# Mutating a nanobody against IlvY

The target was the bacterial DNA-binding transcriptional regulator IlvY.

Target sequence: MDLRDLKTFLHLAESRHFGRSARAMHVSPSTLSRQIQRLEEDLGQPLFVRDNRTVTLTEAGEELRVFAQQTLLQYQQLRHTIDQQGRRSLVNYISSAR

Starting nanobody, numbered sequentially along the chain: DVQLVESGGGSVQAGGSLRLSCAASGRLFDFFSMAWFRQAPGKEREFVVAINLIIGFTSYADSVKGRFTISVDNAKDTVYLQMNSLKPEDTAVYYCAASRRFIRNRDDADYWGLGTQVTVSS

Here is the predicted structure of the unmutated complex.
Amino acid sequence: MDLRDLKTFLHLAESRHFGRSARAMHVSPSTLSRQIQRLEEDLGQPLFVRDNRTVTLTEAGEELRVFAQQTLLQYQQLRHTIDQQGRRSLVNYISSAR
Amino acid sequence: DVQLVESGGGSVQAGGSLRLSCAASGRLFDFFSMAWFRQAPGKEREFVVAINLIIGFTSYADSVKGRFTISVDNAKDTVYLQMNSLKPEDTAVYYCAASRRFIRNRDDADYWGLGTQVTVSS
């Protein structure tokens, strides 16, 4: 399970539509379904209720949704921090060379 | 702590366009999602559009689909609402909202701006 798996899961949870999420992830609907199935096998629980008409999260699915939201936001905050440190280092380097 | 400042409201004729801005005080990276809501006189505040800032997913109210577009400028920590083909029914105070989770309704928002008036005359 990696950050891509969390993004894929979260997109489907938010869109509630396999076709729409498959297009957004640039995969076929069958590939998206297999990615979700592998994630369910990893966690040992279904994440979506099996229904032909709707895409609905299970209790385990809601727990993963919260985890994915928090994890992806923390990663974005980390990227922001590293980018600020990089700009600081570049500015200091340019100033020193002059 | 968090301040959301809307701007760009005003008066236009039906069929016109406006672009609203929401400045997030340099803190856009702290939010999972941003949204626009609106409140017409005598009505409840209603959902207009939301964007997931991480994965780019957008969700529009049916009444504005095809006419309104949400966008983000990360460098300016600002979210925009481009409103085209405006109708008198779009007249409302427009509110920017932010959250650490995805916004589907008012209860999902953690922070609110003070609002900006949009008036569309016949």
């Amino acid at each position: 399970m990696d950050l891509r798996d969390l993004k894929t899961f979260l997109h489907l949870a938010e869109s509630r539509h396999f076709g729409r999420s498959a297009r957004a992830m640039h995969v076929s609907p069958s590939t998206l379904s297999r990615q979700i199935q592998r994630l369910e096998e990893d966690l040992g629980q279904p994440l979506f209720v099996r229904d032909n008409r709707t895409v609905t999260l299970t209790e385990a699915g809601e727990e993963l949704r919260v985890f994915a939201q928090q994890t992806l936001l923390q990663y974005q905050q980390l990227r922001h921090t590293i980018d600020q440190q990089g700009r600081r280092s570049l500015v200091n380097y340019i100033s020193s060379a002059r | 702590d968090v301040q959301l400042v809307e701007s760009g409201g005003g008066s236009v004729q039906a069929g016109g366009s406006l672009r609203l801005s929401c400045a997030a005080s340099g803190r856009l990276f702290d939010f999972f999602s941003m949204a626009w809501f609106r409140q017409a006189p005598g009505k409840e505040r209603e959902f207009v559009v939301a964007i997931n800032l991480i994965i780019g997913f957008t969700s529009y109210a049916d009444s504005v689909k095809g006419r309104f577009t949400i966008s983000v400028d990360n460098a300016k920590d600002t979210v925009y609402l481009q409103m085209n083909s405006l109708k008198p029914e779009d007249t409302a105070v427009y509110y920017c909202a932010a959250s650490r989770r995805f916004i589907r309704n008012r209860d999902d928002a953690d922070y609110w701006g003070l609002g900006t008036q949009v008036t569309v005359s016949s």

All structures and binding effects described here were predicted by computation, not measured.

## 1. F32→H and I55→N

The starting nanobody was the first baseline. Its F32, in CDR1, rested on target L10 and Q69, and its I55, in CDR2, on target K7, L10 and H11. Under F32→H and I55→N, predicted binding was far worse. No reliable bound pose emerged. Making two hydrophobic contacts polar may have been too costly, but the mutations could not be judged separately.

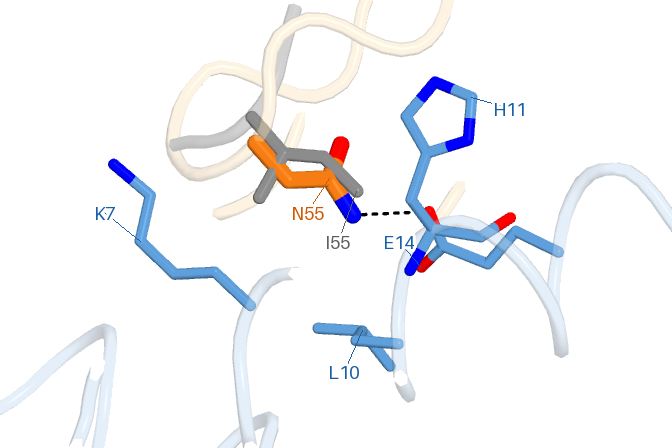
Binder I55→N, with the old side chain gray, the new one orange, and target K7, L10, H11 and E14 blue. Dashes in these pictures mark polar contacts in a single prediction; the description keeps to bonds found in a majority of the models.

## 2. I55→T

This mutant changed only I55, which lay against target K7, L10 and H11. Introduced into the baseline, I55→T produced a gain in predicted binding. Threonine kept the L10 and H11 contacts and hydrogen-bonded to target E14. A hydroxyl suits a carboxylate, which probably outweighed the lost packing on K7 and between binder F102 and E14. This mutant became the baseline.

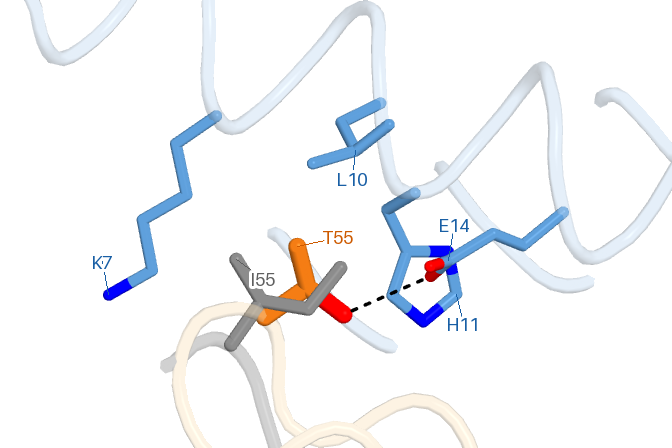
I55→T beside target K7, L10, H11 and E14.

## 3. F29→L and D30→G

In CDR1, F29 leaned on target Q77 and H80 and made a backbone hydrogen bond to Q76, while binder D30 hydrogen-bonded to Q77. In a word, the prediction for F29→L with D30→G was worse. Leucine retained only H80, glycine grazed target L73 and Q77, and binder R100 lost its packing on L73. Both smaller side chains probably left this helical surface less well engaged.

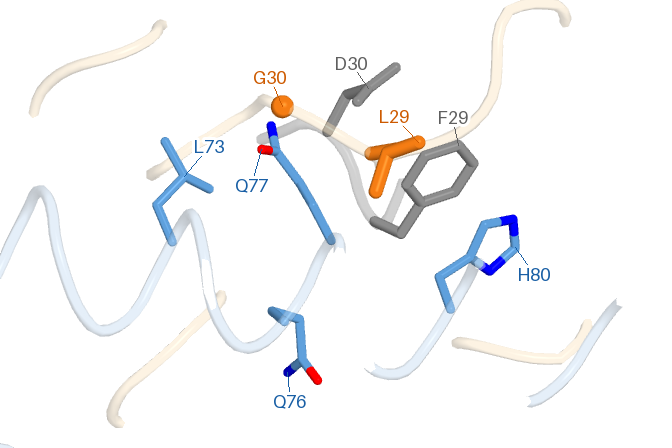
F29→L and D30→G near target L73, Q76, Q77 and H80.

## 4. R100→V and R101→L

In CDR3, R100 lay on target L73, and R101 only brushed target Q69. With R100→V and R101→L present, the binder's modelled hold loosened greatly. The new residues made the same contacts as the old, although binder F29 stopped packing against target Q77. These contacts did not explain so large a loss.

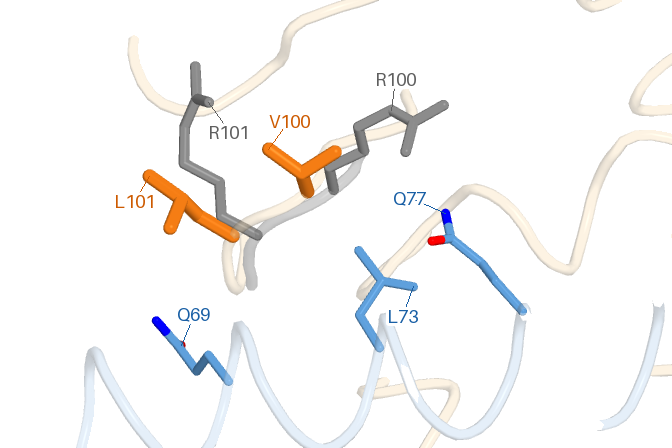
R100→V and R101→L near target Q69, L73 and Q77.

## 5. T55→V and R101→T

Binder T55 touched target L10 and H11 and bonded to E14, while binder R101 skimmed target Q69. Under T55→V and R101→T, computed binding was worse. Valine packed against target K7, L10 and H11 without the E14 bond, and T101 remained marginal. Valine is shaped like threonine, so the missing hydroxyl was a plausible cause, though R101→T may have contributed.

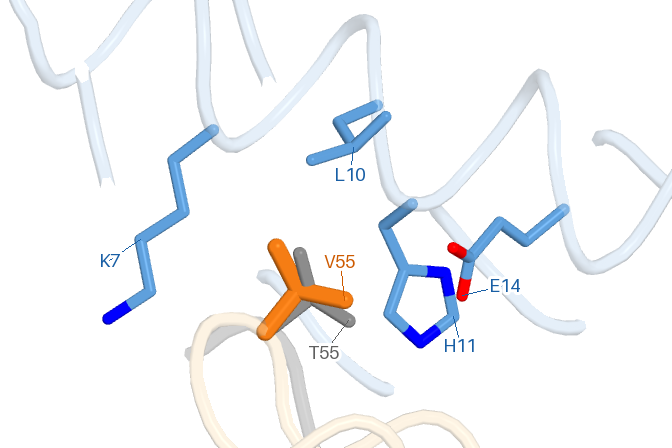
T55→V beside target K7, L10, H11 and E14.

## 6. F57→Y

In CDR2, F57 covered target H11, E14, S15 and R20. Placed in the baseline, F57→Y produced essentially no change in predicted binding. Tyrosine kept those contacts and added a hydrogen bond to the E14 backbone, which perhaps only repaid the cost of stripping water from its hydroxyl. The baseline kept F57.

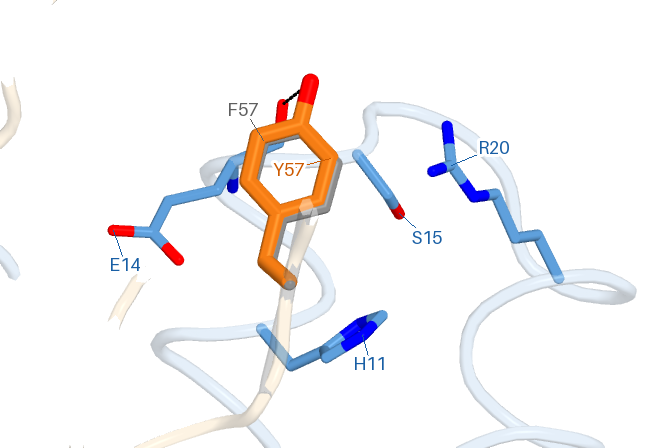
F57→Y against target H11, E14, S15 and R20.

## 7. F29→N and I54→Y

Binder F29 engaged target Q76, Q77 and H80. In CDR2, I54 sat on target L72 and made a backbone hydrogen bond to K7. Put briefly, the prediction for F29→N with I54→Y was far worse. The complex could not be modelled with confidence. Losing the ring at 29, crowding at 54, or both could have been responsible.

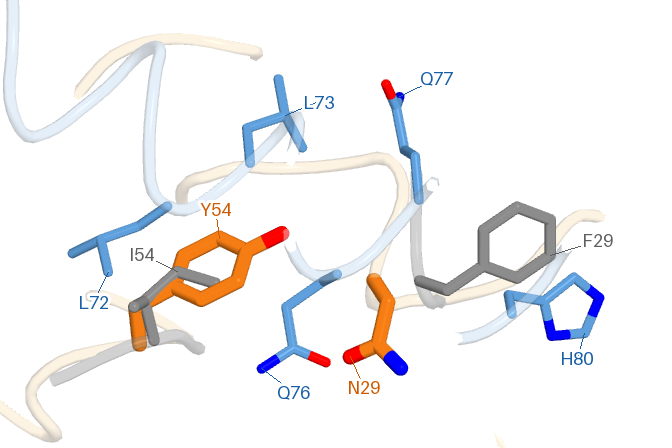
I54→Y and F29→N near target L72, L73, Q76, Q77 and H80.

## 8. F57→I

The ring of binder F57 spanned target H11, E14, S15 and R20. With F57→I present, the predicted grip on the target loosened sharply. Isoleucine no longer reached R20, and binder N52 lost its packing against E14. Since tyrosine had been tolerated, the site seemed to need a broad aromatic face, which a branched aliphatic chain could not supply.

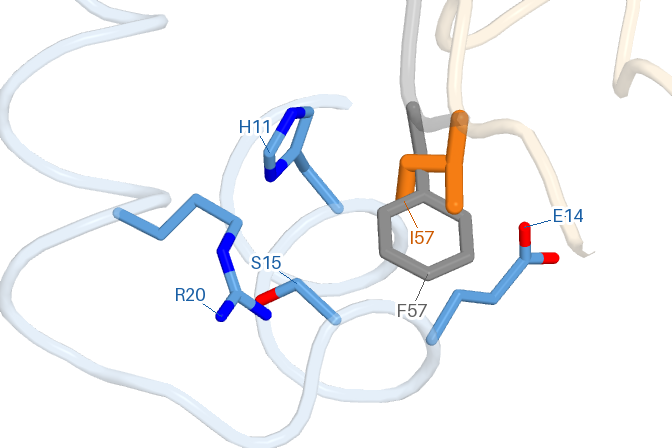
F57→I against target H11, E14, S15 and R20.

## 9. F29→Y and R101→Q

Binder F29 contacted target Q76, Q77 and H80, whereas binder R101 scarcely met target Q69. Under F29→Y and R101→Q, predicted binding was better. Both new residues reproduced the old contacts, so the contacts did not explain the gain, and neither mutation could take sole credit. Both entered the baseline.

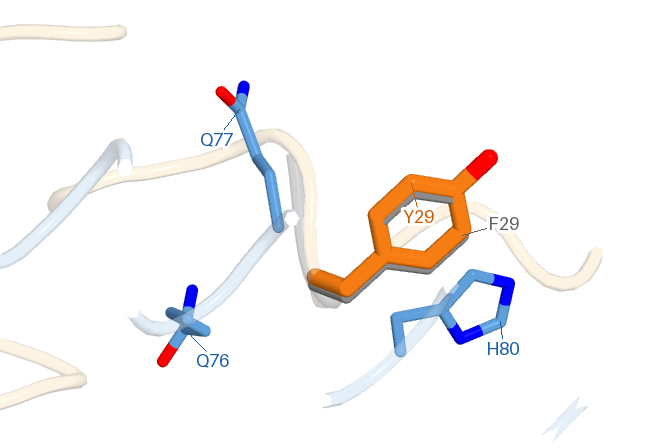
F29→Y beside target Q76, Q77 and H80.

## 10. I54→G and R104→N

Binder I54 rested on target L72 and L73, with a backbone hydrogen bond to K7. R104, in CDR3, had no lasting target contact. Introduced into the baseline, I54→G and R104→N produced a large loss in computed binding. Glycine merely grazed target K7 and Q76, and binder Y29 and R100 lost their packing on target Q77 and L73, respectively. N104 also lacked a steady partner, so removing the hydrophobic side chain at 54 was the likelier cause, though it was not isolated.

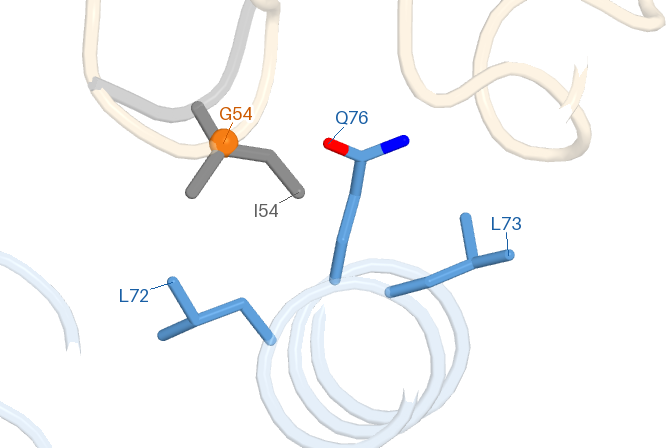
I54→G near target L72, L73 and Q76.

## 11. L28→Y and T55→Q

In CDR1, L28 lightly touched target Q76, while binder T55 engaged target L10, H11 and E14. In short, the prediction for L28→Y with T55→Q was far worse. No dependable pose was found. Glutamine may have been too long for threonine's site, but an effect of the bulkier Y28 could not be excluded.

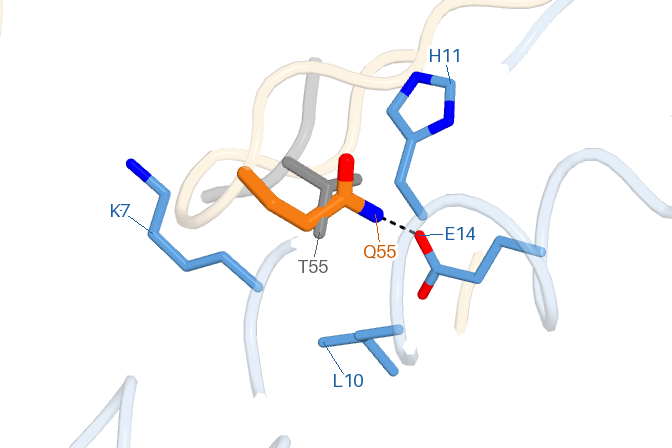
T55→Q beside target K7, L10, H11 and E14.

## 12. N52→K and T55→R

In CDR2, N52 and T55 both hydrogen-bonded to target E14. Once N52→K and T55→R were present, the expected hold loosened drastically. The binder had no convincing placement. Positive charges might seem to suit a glutamate, but these long side chains probably could not fit where short ones had, and target K7 may have repelled them.

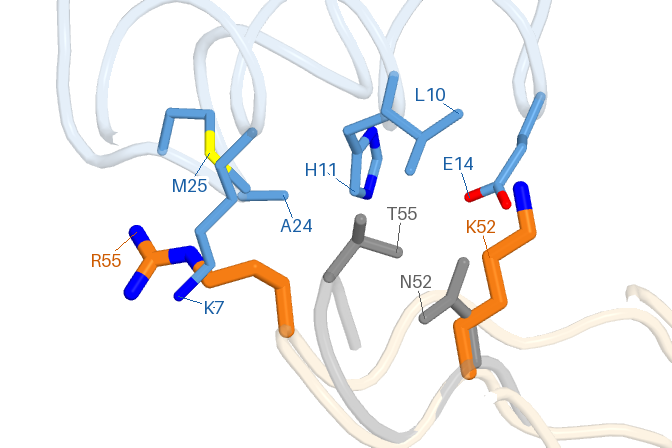
T55→R and N52→K near target K7, L10, H11, E14, A24 and M25.

## 13. Y29→F and T55→L

Binder Y29 met target Q76, Q77 and H80, and binder T55 met target L10, H11 and E14. Under Y29→F and T55→L, modelled binding was far worse. Phenylalanine preserved tyrosine's contacts, but leucine touched only target K7 and L10. Binder N52 lost its E14 packing and binder I54 its K7 bond, although binder F102 gained contacts with target E14 and Q69. This suggested that leucine had unsettled CDR2, without ruling out a cost from Y29→F.

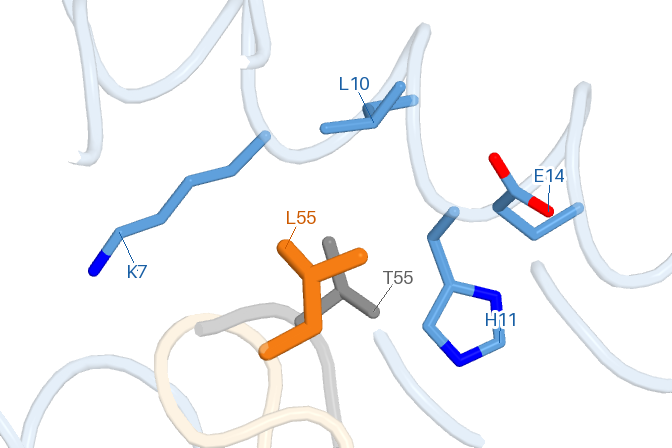
T55→L beside target K7, L10, H11 and E14.

## 14. F57→Y

The baseline now carried Y29 and Q101, and its F57 still covered target H11, E14, S15 and R20. Added to this background, F57→Y produced little net change in predicted binding. Tyrosine bonded to the E14 backbone but lost the R20 packing, possibly an even trade. The baseline was unchanged.

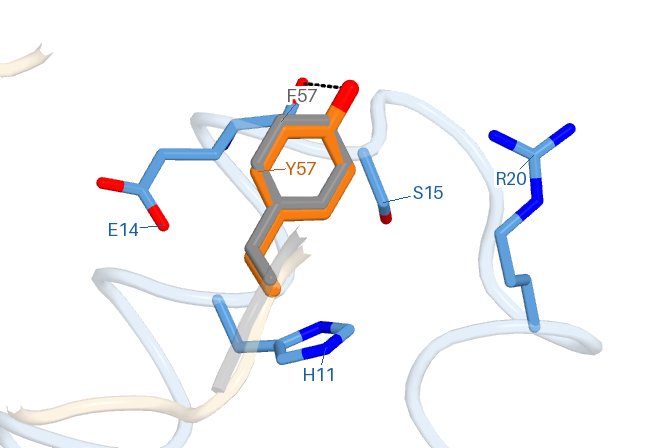
F57→Y among target H11, E14, S15 and R20.

## 15. F32→L and F57→Y

Binder F32 lay against target L10 and Q69, and binder F57 against target H11, E14, S15 and R20. In a word, the prediction for F32→L with F57→Y was better. Leucine kept only Q69, while tyrosine retained all the ring's contacts and bonded to the E14 backbone. Because F57→Y alone had been neutral on this baseline, the gain appeared to need L32, by itself or together with Y57. Perhaps the smaller residue let the loops settle more closely. Both mutations were carried forward.

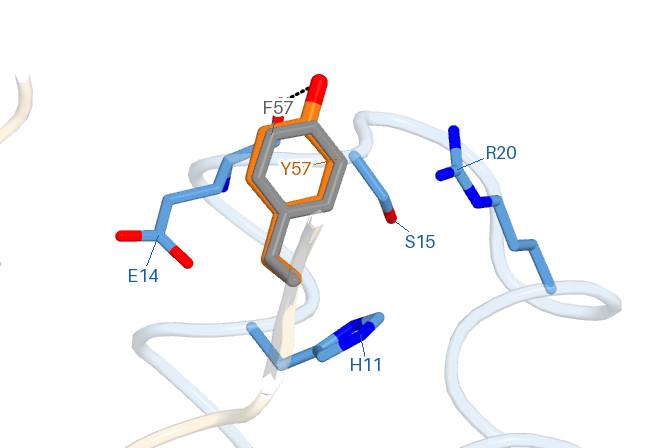
F57→Y beside target H11, E14, S15 and R20.

## 16. F31→H

In CDR1, F31 made only glancing contact with target L73 and Q76. With F31→H present, the predicted hold stayed about the same. Histidine was equally peripheral, which probably explained the tolerance, although binder Y29 lost its packing on target Q77. The mutation was not kept.

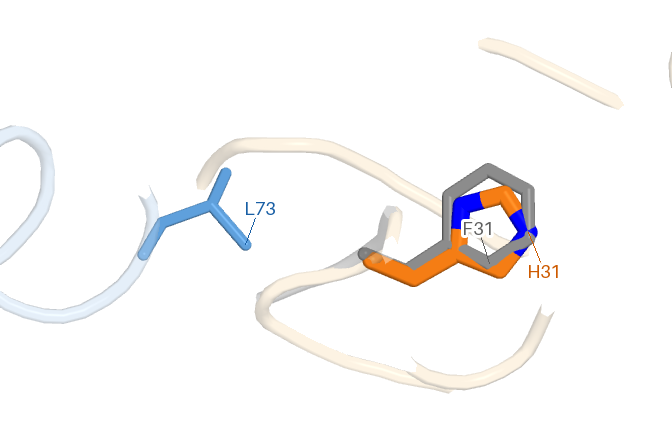
F31→H near target L73.

## What the predictions favored

The best design was mutant 15, which carried F29→Y, F32→L, I55→T, F57→Y and R101→Q. It had a confidently modelled interface and was predicted to bind far better than the starting nanobody.

Final sequence: DVQLVESGGGSVQAGGSLRLSCAASGRLYDFLSMAWFRQAPGKEREFVVAINLITGYTSYADSVKGRFTISVDNAKDTVYLQMNSLKPEDTAVYYCAASRQFIRNRDDADYWGLGTQVTVSS

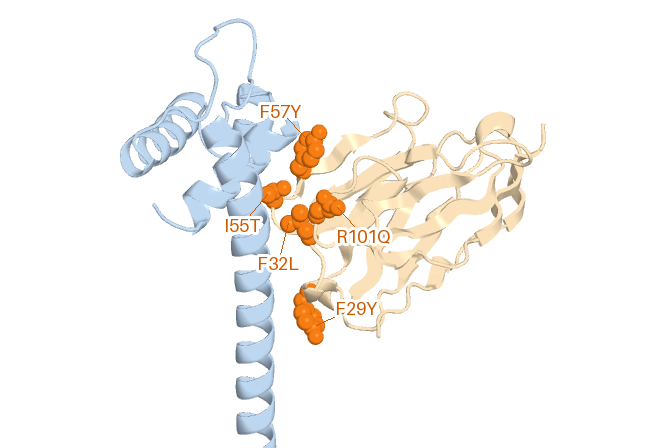
The final complex, with the target pale blue, the binder pale orange and the side chains that differ from the start as orange spheres.

The predictions favored a CDR2 fitted closely around target E14, with short hydrogen-bonding side chains at binder 52 and 55 (asparagine and threonine) and an aromatic ring at 57. Single mutations made the evidence clearest for 55 and 57. Alongside them, hydrophobic I54 covered target L72 and L73.

In CDR1, they favored an aromatic residue at 29 against target Q77 and H80, binder D30 bonded to Q77, and leucine at 32 when paired with Y57. In CDR3, R100 remained on target L73. These preferences came from paired mutations and were less certain.

The changes to avoid, by these predictions, were removing the ring at 57 and, at least in the combinations tried, removing the ring at 29, placing glycine or tyrosine at 54, putting long or positively charged side chains at 52 and 55, or making both 100 and 101 hydrophobic.